How does a binder cover a helical surface where oily, aromatic side chains lie beside charged ones? It has to shield the first kind from water without leaving the second buried and unpartnered. Our site is on 4-carboxymuconolactone decarboxylase from Paenibacillus, and our binder is a nanobody.

Target: MSDSSKELTIAQKNFGDFAPKIVELTDDVLFGDIWKREELSPRDRSLITISSLITGGNTQQLKNHLNLAKQNGLTEEELIEVMTHLAFYAGWPKAMSALTVAKEVFSTEK

Starting design: DVQLQESGGGLVQAGGSLRLSCAASGSTSYFFSMGWWRQAPGKEREFVARINMFGLIRLADSVKGRFTISIDSAENTLALQMNRLKPEDTAVYYCFAEGNDDYWGQGTQVTVSS

Computed backbone of the complex, before any changes:
């Protein structure tokens, strides 16, 4: 047994031994196939994904998808507008939670 | 336009450690996953480790328990900590990034002497 504190953190993120099928599907199907399909642009896929994460209250995954959305052509101003818009459809607390995440993500320098 | 720059390779004695780094630069710097592949002379390139944007990690069986992959979000760099190195780990190590397109680094030589 090596460094147990480091291994615990890595083991929590290393699902390859614990849940190998979902990791395989995430890498090979979600990212390797679905996100690369041309029926929707990467920009549109980011908008849909972010809207779903905000509506479901899944703020942990939202950080990663805000960065990906910027890469896919969405501006920080547009992403703030998505959250403003969703306050009226997903609810104010979920929109404010999303804005809190966005403030943290956008304040990390580019 | 994306560039991947590996660093940290070198010569090390068996049982030793090395830490490889890979910095991504260019117009696309956020990816679905990043990882490491390696190629020994006369062999096919083989998978070593991958971490995706959700933080989910895959490791090749031959390196489990010895290698650790991580992303340093403050420096936007991928790292591979290689411990208890064996002569069989000698190879050129390539940084790999998967986004809408796939990107490869130039490679860094790791040589483990017995």
């Amino acid at each position: 047994m090596s460094d147990s504190s480091k291994e615990l953190t890595i083991a929590q993120k290393n699902f390859g031994d614990f849940a190998p099928k979902i990791v395989e599907l995430t890498d090979d199907v979600l990212f390797g196939d679905i996100w690369k399909r041309e029926e929707l642009s990467p920009r549109d896929r980011s908008l849909i994904t972010i809207s779903s994460l905000i509506t479901g209250g899944n703020t942990q995954q939202l950080k990663n998808h805000l960065n990906l959305a910027k890469q896919n052509g969405l501006t920080e101003e547009e992403l703030i507008e998505v959250m403003t818009h969703l306050a009226f459809y997903a609810g104010w607390p979920k929109a404010m939670s999303a804005l809190t995440v966005a403030k943290e993500v956008f304040s990390t320098e580019k | 336009d994306v560039q991947l720059q590996e660093s940290g390779g070198g010569l090390v004695q068996a049982g030793g450690s090395l830490r490889l780094s890979c910095a991504a630069s260019g117009s696309t710097s956020y990816f679905f996953s990043m990882g490491w592949w390696r190629q020994a002379p006369g062999k096919e390139r083989e998978f070593v480790a991958r971490i995706n944007m959700f933080g989910l990690i895959r490791l090749a069986d031959s390196v489990k328990g010895r290698f650790t992959i991580s992303i340093d979000s403050a420096e936007n760099t991928l790292a591979l900590q290689m411990n208890r190195l064996k002569p069989e780990d000698t190879a050129v190590y390539y940084c790999f990034a998967e986004g809408n397109d796939d990107y490869w680094g130039q490679g860094t030589q790791v040589t483990v002497s017995s």

Every structure and outcome here is computed, and none has been tested at the bench. Numbering runs sequentially along each chain, without an antibody scheme. Changes are always to the binder, in its loops CDR1, CDR2 and CDR3. Each trial builds on the running best, initially the starting design, and only improvements carry forward.

Problem: In CDR1, T28 touches target Q71. In CDR2, F54 rests against target T26, F31 and Q61, while I57 makes backbone hydrogen bonds to target K13 and G16. Is T28F+F54K+I57V predicted to bind better, worse or the same?

Solution: Far worse. No reliable pose emerges. Putting a charged lysine against target F31 may be costly, but the three changes cannot be separated.

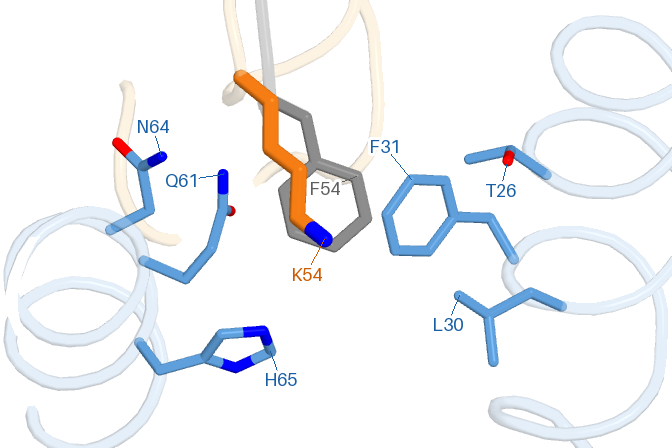
F54K overlaid on the earlier pose, with the old side chain gray, the new one orange, and target residues including T26, F31 and Q61 blue. Only one of the repeated predictions is pictured each time, with dashes for its possible hydrogen bonds; the text follows the consensus of the predictions, so the two can differ.

Problem: Binder F31 in CDR1 grazes target Q71, and F54 lies against the target's own F31. How does F31Y+F54A affect predicted binding?

Solution: Hardly at all. Binder Y31 finds no steady partner, while A54 makes a backbone hydrogen bond to target Q61. The ring at 54 seems dispensable.

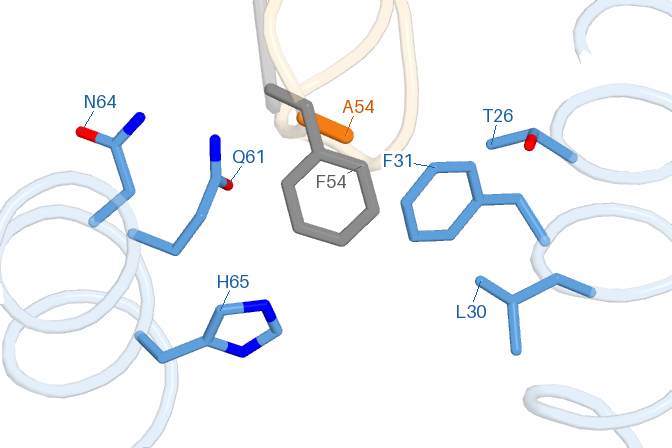
F54A beside target T26, F31 and Q61.

Problem: In CDR2, L56 touches target F15 and V23, and I57 touches target K13 and N14. G99 in CDR3 brushes target K36. With L56V+I57L+G99P, would predicted binding stay the same?

Solution: No, it would fall sharply, with no trustworthy placement. Valine may reach too little of the oily patch, or proline may distort CDR3.

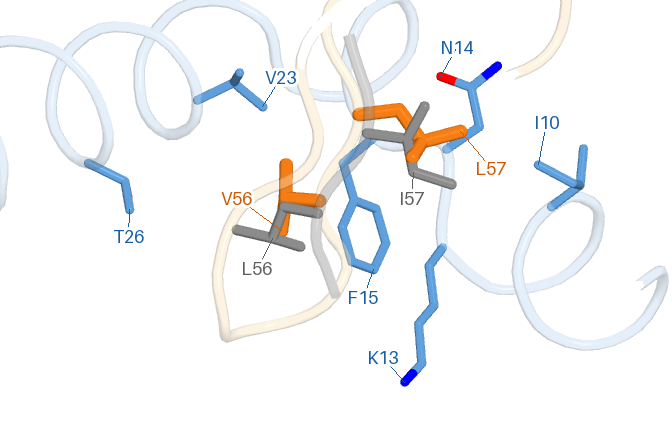
L56V+I57L near target K13, N14, F15 and V23.

Problem: N52 in CDR2 hydrogen-bonds to target D27, F54 covers target F31, and E98 in CDR3 forms a salt bridge with target K36. Should we expect N52Y+F54R+E98P to bind better, worse or the same?

Solution: Much worse, by prediction. The pose is uncertain, but removing two polar partners while adding charge beside an aromatic ring could explain it.

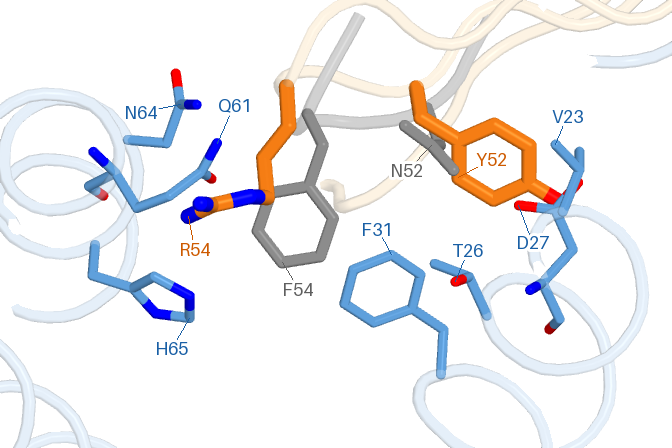
N52Y+F54R overlaid on the earlier pose, near target D27, F31 and Q61.

Problem: T28 contacts target Q71, G55 in CDR2 skims target K13, and N100 in CDR3 touches target P42 and hydrogen-bonds to N72. What does T28I+G55S+N100F do to modelled binding?

Solution: Very little. F100 lies against target W35, P42 and N72, but I28 and S55 have no steady contacts, and binder D102 loses its salt bridge to target K36. Gains and losses may cancel.

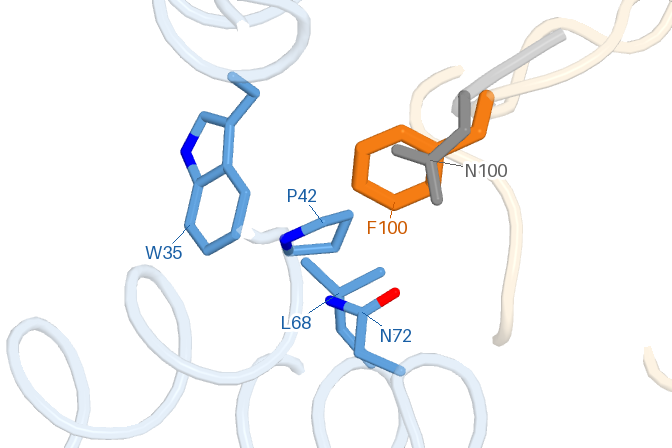
N100F among target W35, P42, L68 and N72.

Problem: F32 in CDR1 nestles against target F31, W35 and L68, F54 also meets target F31, and D102 in CDR3 pairs with target K36. Would computed binding hold steady with F32I+F54Q+D102N?

Solution: No, it would drop steeply, leaving no dependable pose. Stripping both rings from the hydrophobic patch may be too much, and the lost charge could contribute.

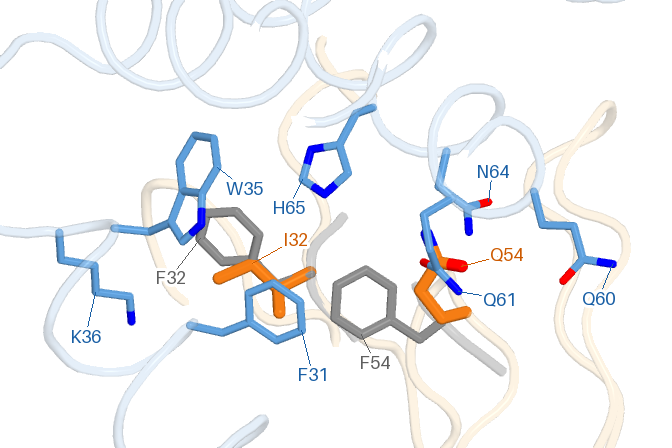
F32I+F54Q overlaid on the earlier pose, near target F31, W35 and Q61.

Problem: Binder F31 just reaches target Q71, I57 lies along target K13 and N14, and E98 pairs with target K36. Is predicted binding better, worse or the same with F31N+I57L+E98I?

Solution: Worse. The binder cannot be placed with confidence. Isoleucine cannot form glutamate's salt bridge, which is one possible cause.

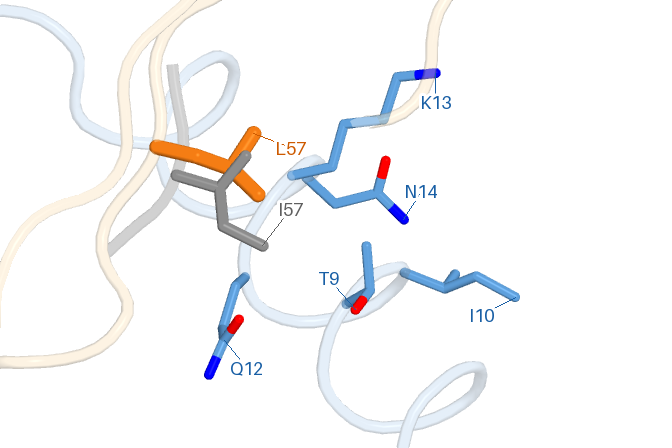
I57L near target Q12, K13 and N14.

Problem: In CDR2, R50 and R58 both form salt bridges with target D27 and D28, and N52 hydrogen-bonds to that same D27. How does predicted binding respond to R50Y+N52H+R58M?

Solution: Very negatively, and no clear pose remains. The target's acidic pair probably needs at least some of these partners.

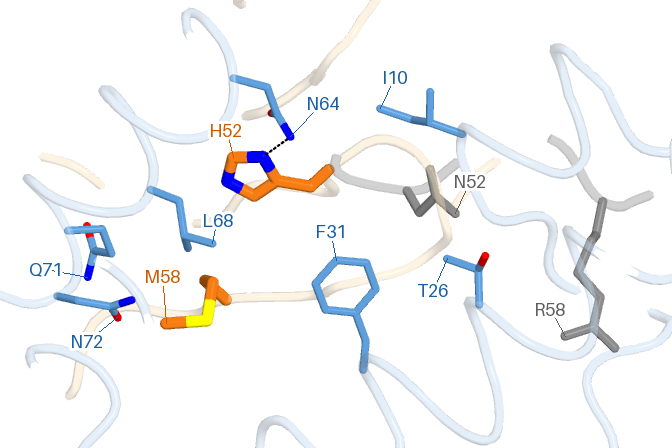
N52H+R58M, with target residues including T26, F31 and N64.

Problem: N52 touches target D27 and F31, while I57 sits against target K13 and N14. If N52D+I57W were the only difference, would modelled binding remain the same?

Solution: No, it would decrease greatly. Without a credible pose, we can only infer that aspartate repels target D27 or that tryptophan is too bulky.

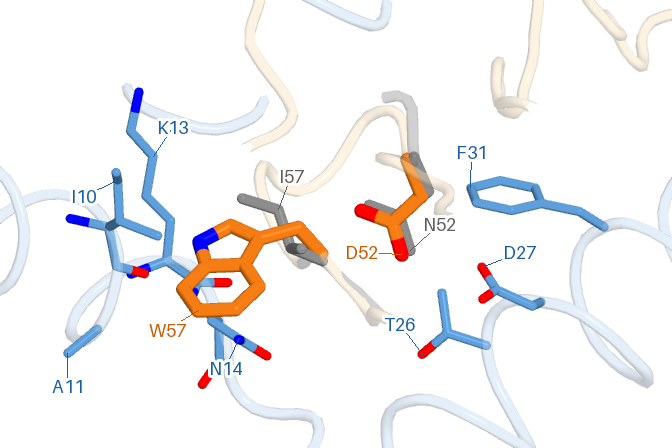
N52D+I57W overlaid on the earlier pose, near target K13, N14 and D27.

Problem: I57 bonds to the target backbone at K13 and G16, R58 pairs with target D27 and D28, and E98 with target K36. Is I57D+R58Y+E98Y predicted to bind better, worse or the same?

Solution: Worse. D57 hydrogen-bonds to the target backbone at N14 and F15, Y58 only grazes target G16 and V23, and Y98 leans on target F31, G32 and K36. These contacts apparently fail to repay the lost salt bridges.

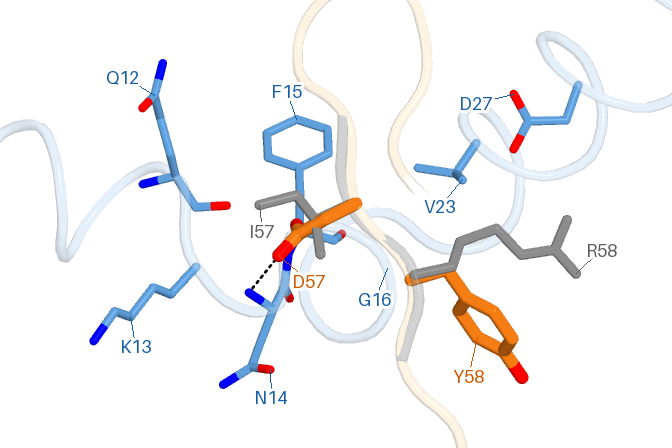
I57D+R58Y near target N14, F15, G16 and V23.

Problem: F54 presses on target T26, F31 and Q61. How is computed binding affected by F54L alone?

Solution: Positively, giving a new running best. L54 keeps the same three neighbors, although binder F32 and N100 lose contacts elsewhere. The contacts don't explain the gain, but leucine may fit more comfortably while staying hydrophobic.

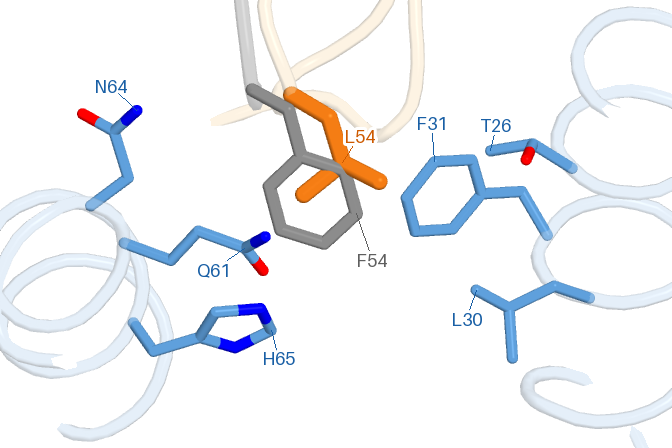
F54L beside target T26, F31 and Q61.

Problem: F32 now touches target F31, W35 and K36. In CDR2, M53 lies among target F31, N64, H65 and L68, and L59 brushes target N14. Would F32I+M53V+L59K leave predicted binding unchanged?

Solution: No, it would fall a long way, and the pose becomes unreliable. Both trials containing F32I have fared badly, though never with that change alone. Shorter, branched side chains at 32 and 53 may underfill the patch.

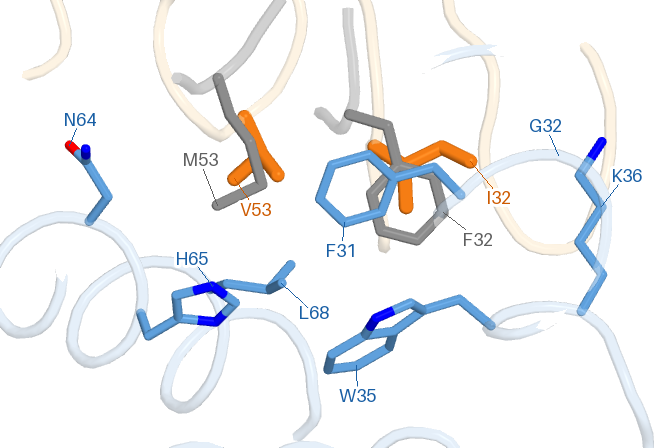
F32I+M53V near target F31, W35, N64 and L68.

Problem: In CDR1, Y30 hydrogen-bonds to target N67 and, through its backbone, Q71, while F32 meets target F31, W35 and K36. Is Y30V+F32Y expected to bind better, worse or the same?

Solution: Better in the prediction, so both changes stay. V30 keeps the backbone bond and touches target N67 and L68, and Y32 adds target L68 to its neighbors. Fuller cover of that leucine may help, through either change or both.

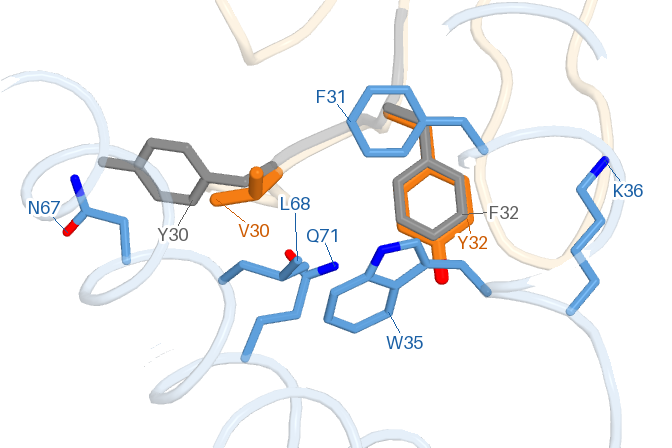
Y30V+F32Y against target F31, W35, N67 and L68.

Problem: T28 and S29 in CDR1 now only skim target Q71, and G99 skims target K36. What happens to modelled binding with T28A+S29T+G99L?

Solution: It improves, and all three carry forward. T29 makes a backbone hydrogen bond to target Q71, which binder V30 now also rests against, while A28 and L99 make only glancing contact. CDR1 may be better seated, even though Y32 leaves target L68.

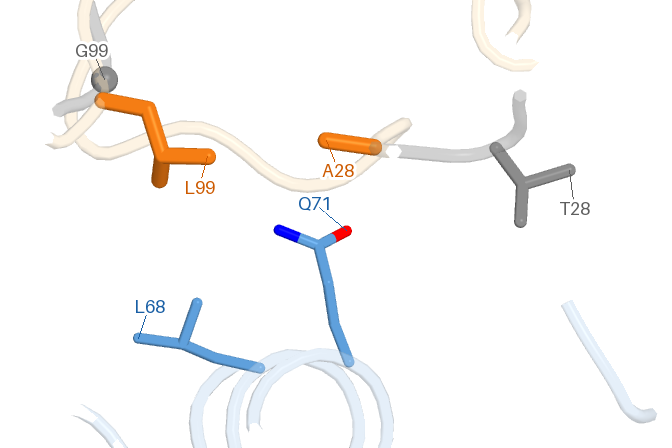
T28A+G99L near target L68 and Q71.

Problem: Y32 contacts target F31, W35 and K36, and M53 contacts target F31, H65 and L68. Would predicted binding remain the same with Y32F+M53K?

Solution: No, it would plunge, with no convincing pose. Since earlier designs accommodate phenylalanine at 32, the likelier cause is lysine's charge in a largely oily spot.

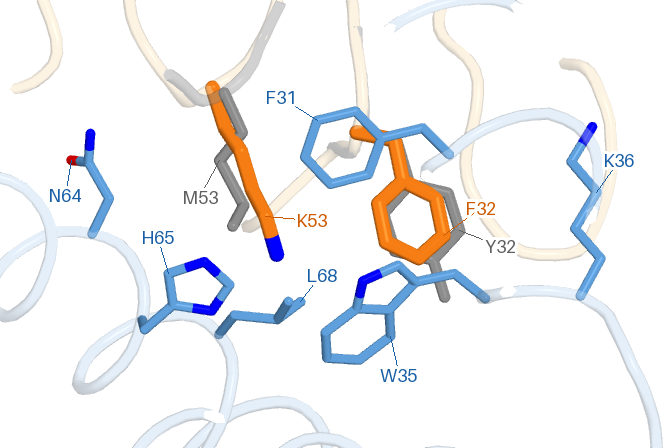
Y32F+M53K overlaid on the earlier pose, near target F31, W35 and L68.

Problem: S33 in CDR1 has no steady partner, R58 touches target V23 and pairs with D27, and N100 brushes target W35, K36 and P42. Is computed binding better, worse or the same with S33I+R58K+N100Q?

Solution: Better, and this becomes the running best. I33 reaches target D27 and F31, while K58 and Q100 scarcely touch the target. Binder R50 takes over the salt bridge to D27. Added packing with the acid still paired is a plausible reason, though no change is isolated.

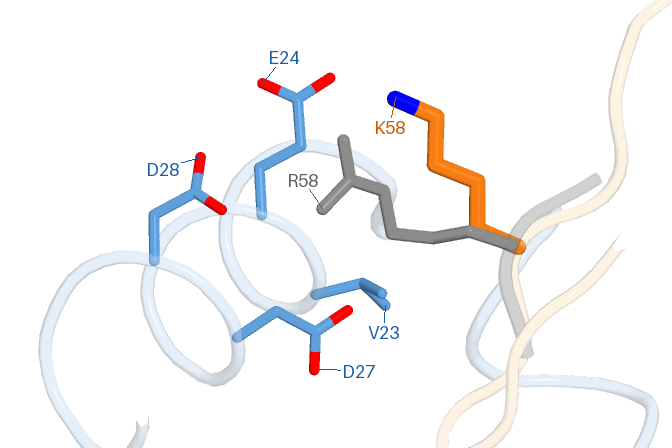
R58K near target V23, E24, D27 and D28.

Problem: I57 now rests on target Q12 and K13. How does I57L affect predicted binding?

Solution: It doesn't, really, so isoleucine stays. L57 adds contact with target N14 and a backbone bond to target K13, to no clear benefit. The earlier setbacks containing I57L therefore probably owe more to its companions.

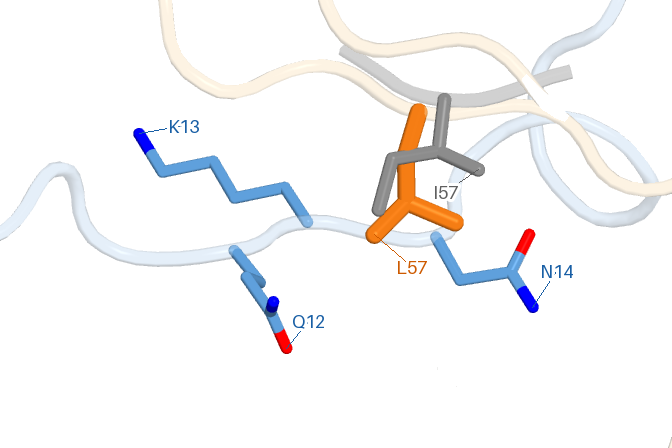
I57L beside target Q12, K13 and N14.

The overall best is T28A+S29T+Y30V+F32Y+S33I+F54L+R58K+G99L+N100Q, which has a confidently modelled interface and is predicted to bind far better than the start.

Final design: DVQLQESGGGLVQAGGSLRLSCAASGSATVFYIMGWWRQAPGKEREFVARINMLGLIKLADSVKGRFTISIDSAENTLALQMNRLKPEDTAVYYCFAELQDDYWGQGTQVTVSS

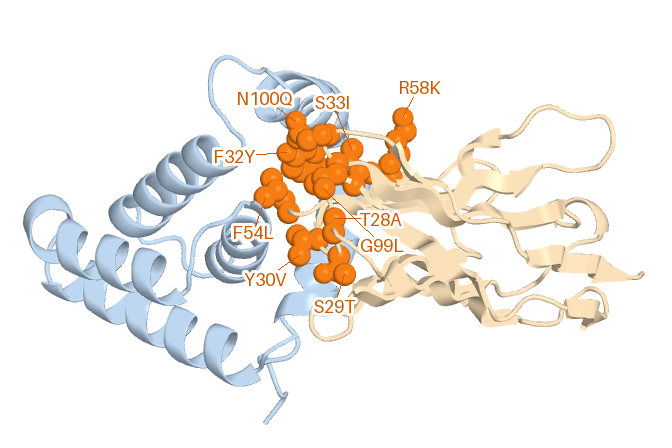
The final complex, with the target pale blue, the binder pale orange, and side chains that differ from the start as orange spheres.

So what does this target want? The predictions favor a hydrophobic cover over target F31 and its neighbors: an aromatic ring at binder position 32, methionine at 53 and leucine at 54, the only improvement traced to a single change. Binder V30, I33 and L56 extend that cover.

Around it, they favor matched polar groups: binder R50 and N52 for target D27, binder E98 for target K36, and the CDR1 backbone at 29 and 30 for target Q71. Binder position 57 accepts isoleucine or leucine, while 28 and 100 seem permissive.

They disfavor designs that put charge at 53 or 54, remove the ring at 32, or strip target D27 or K36 of its partners, although each of these warnings rests on changes made in combination.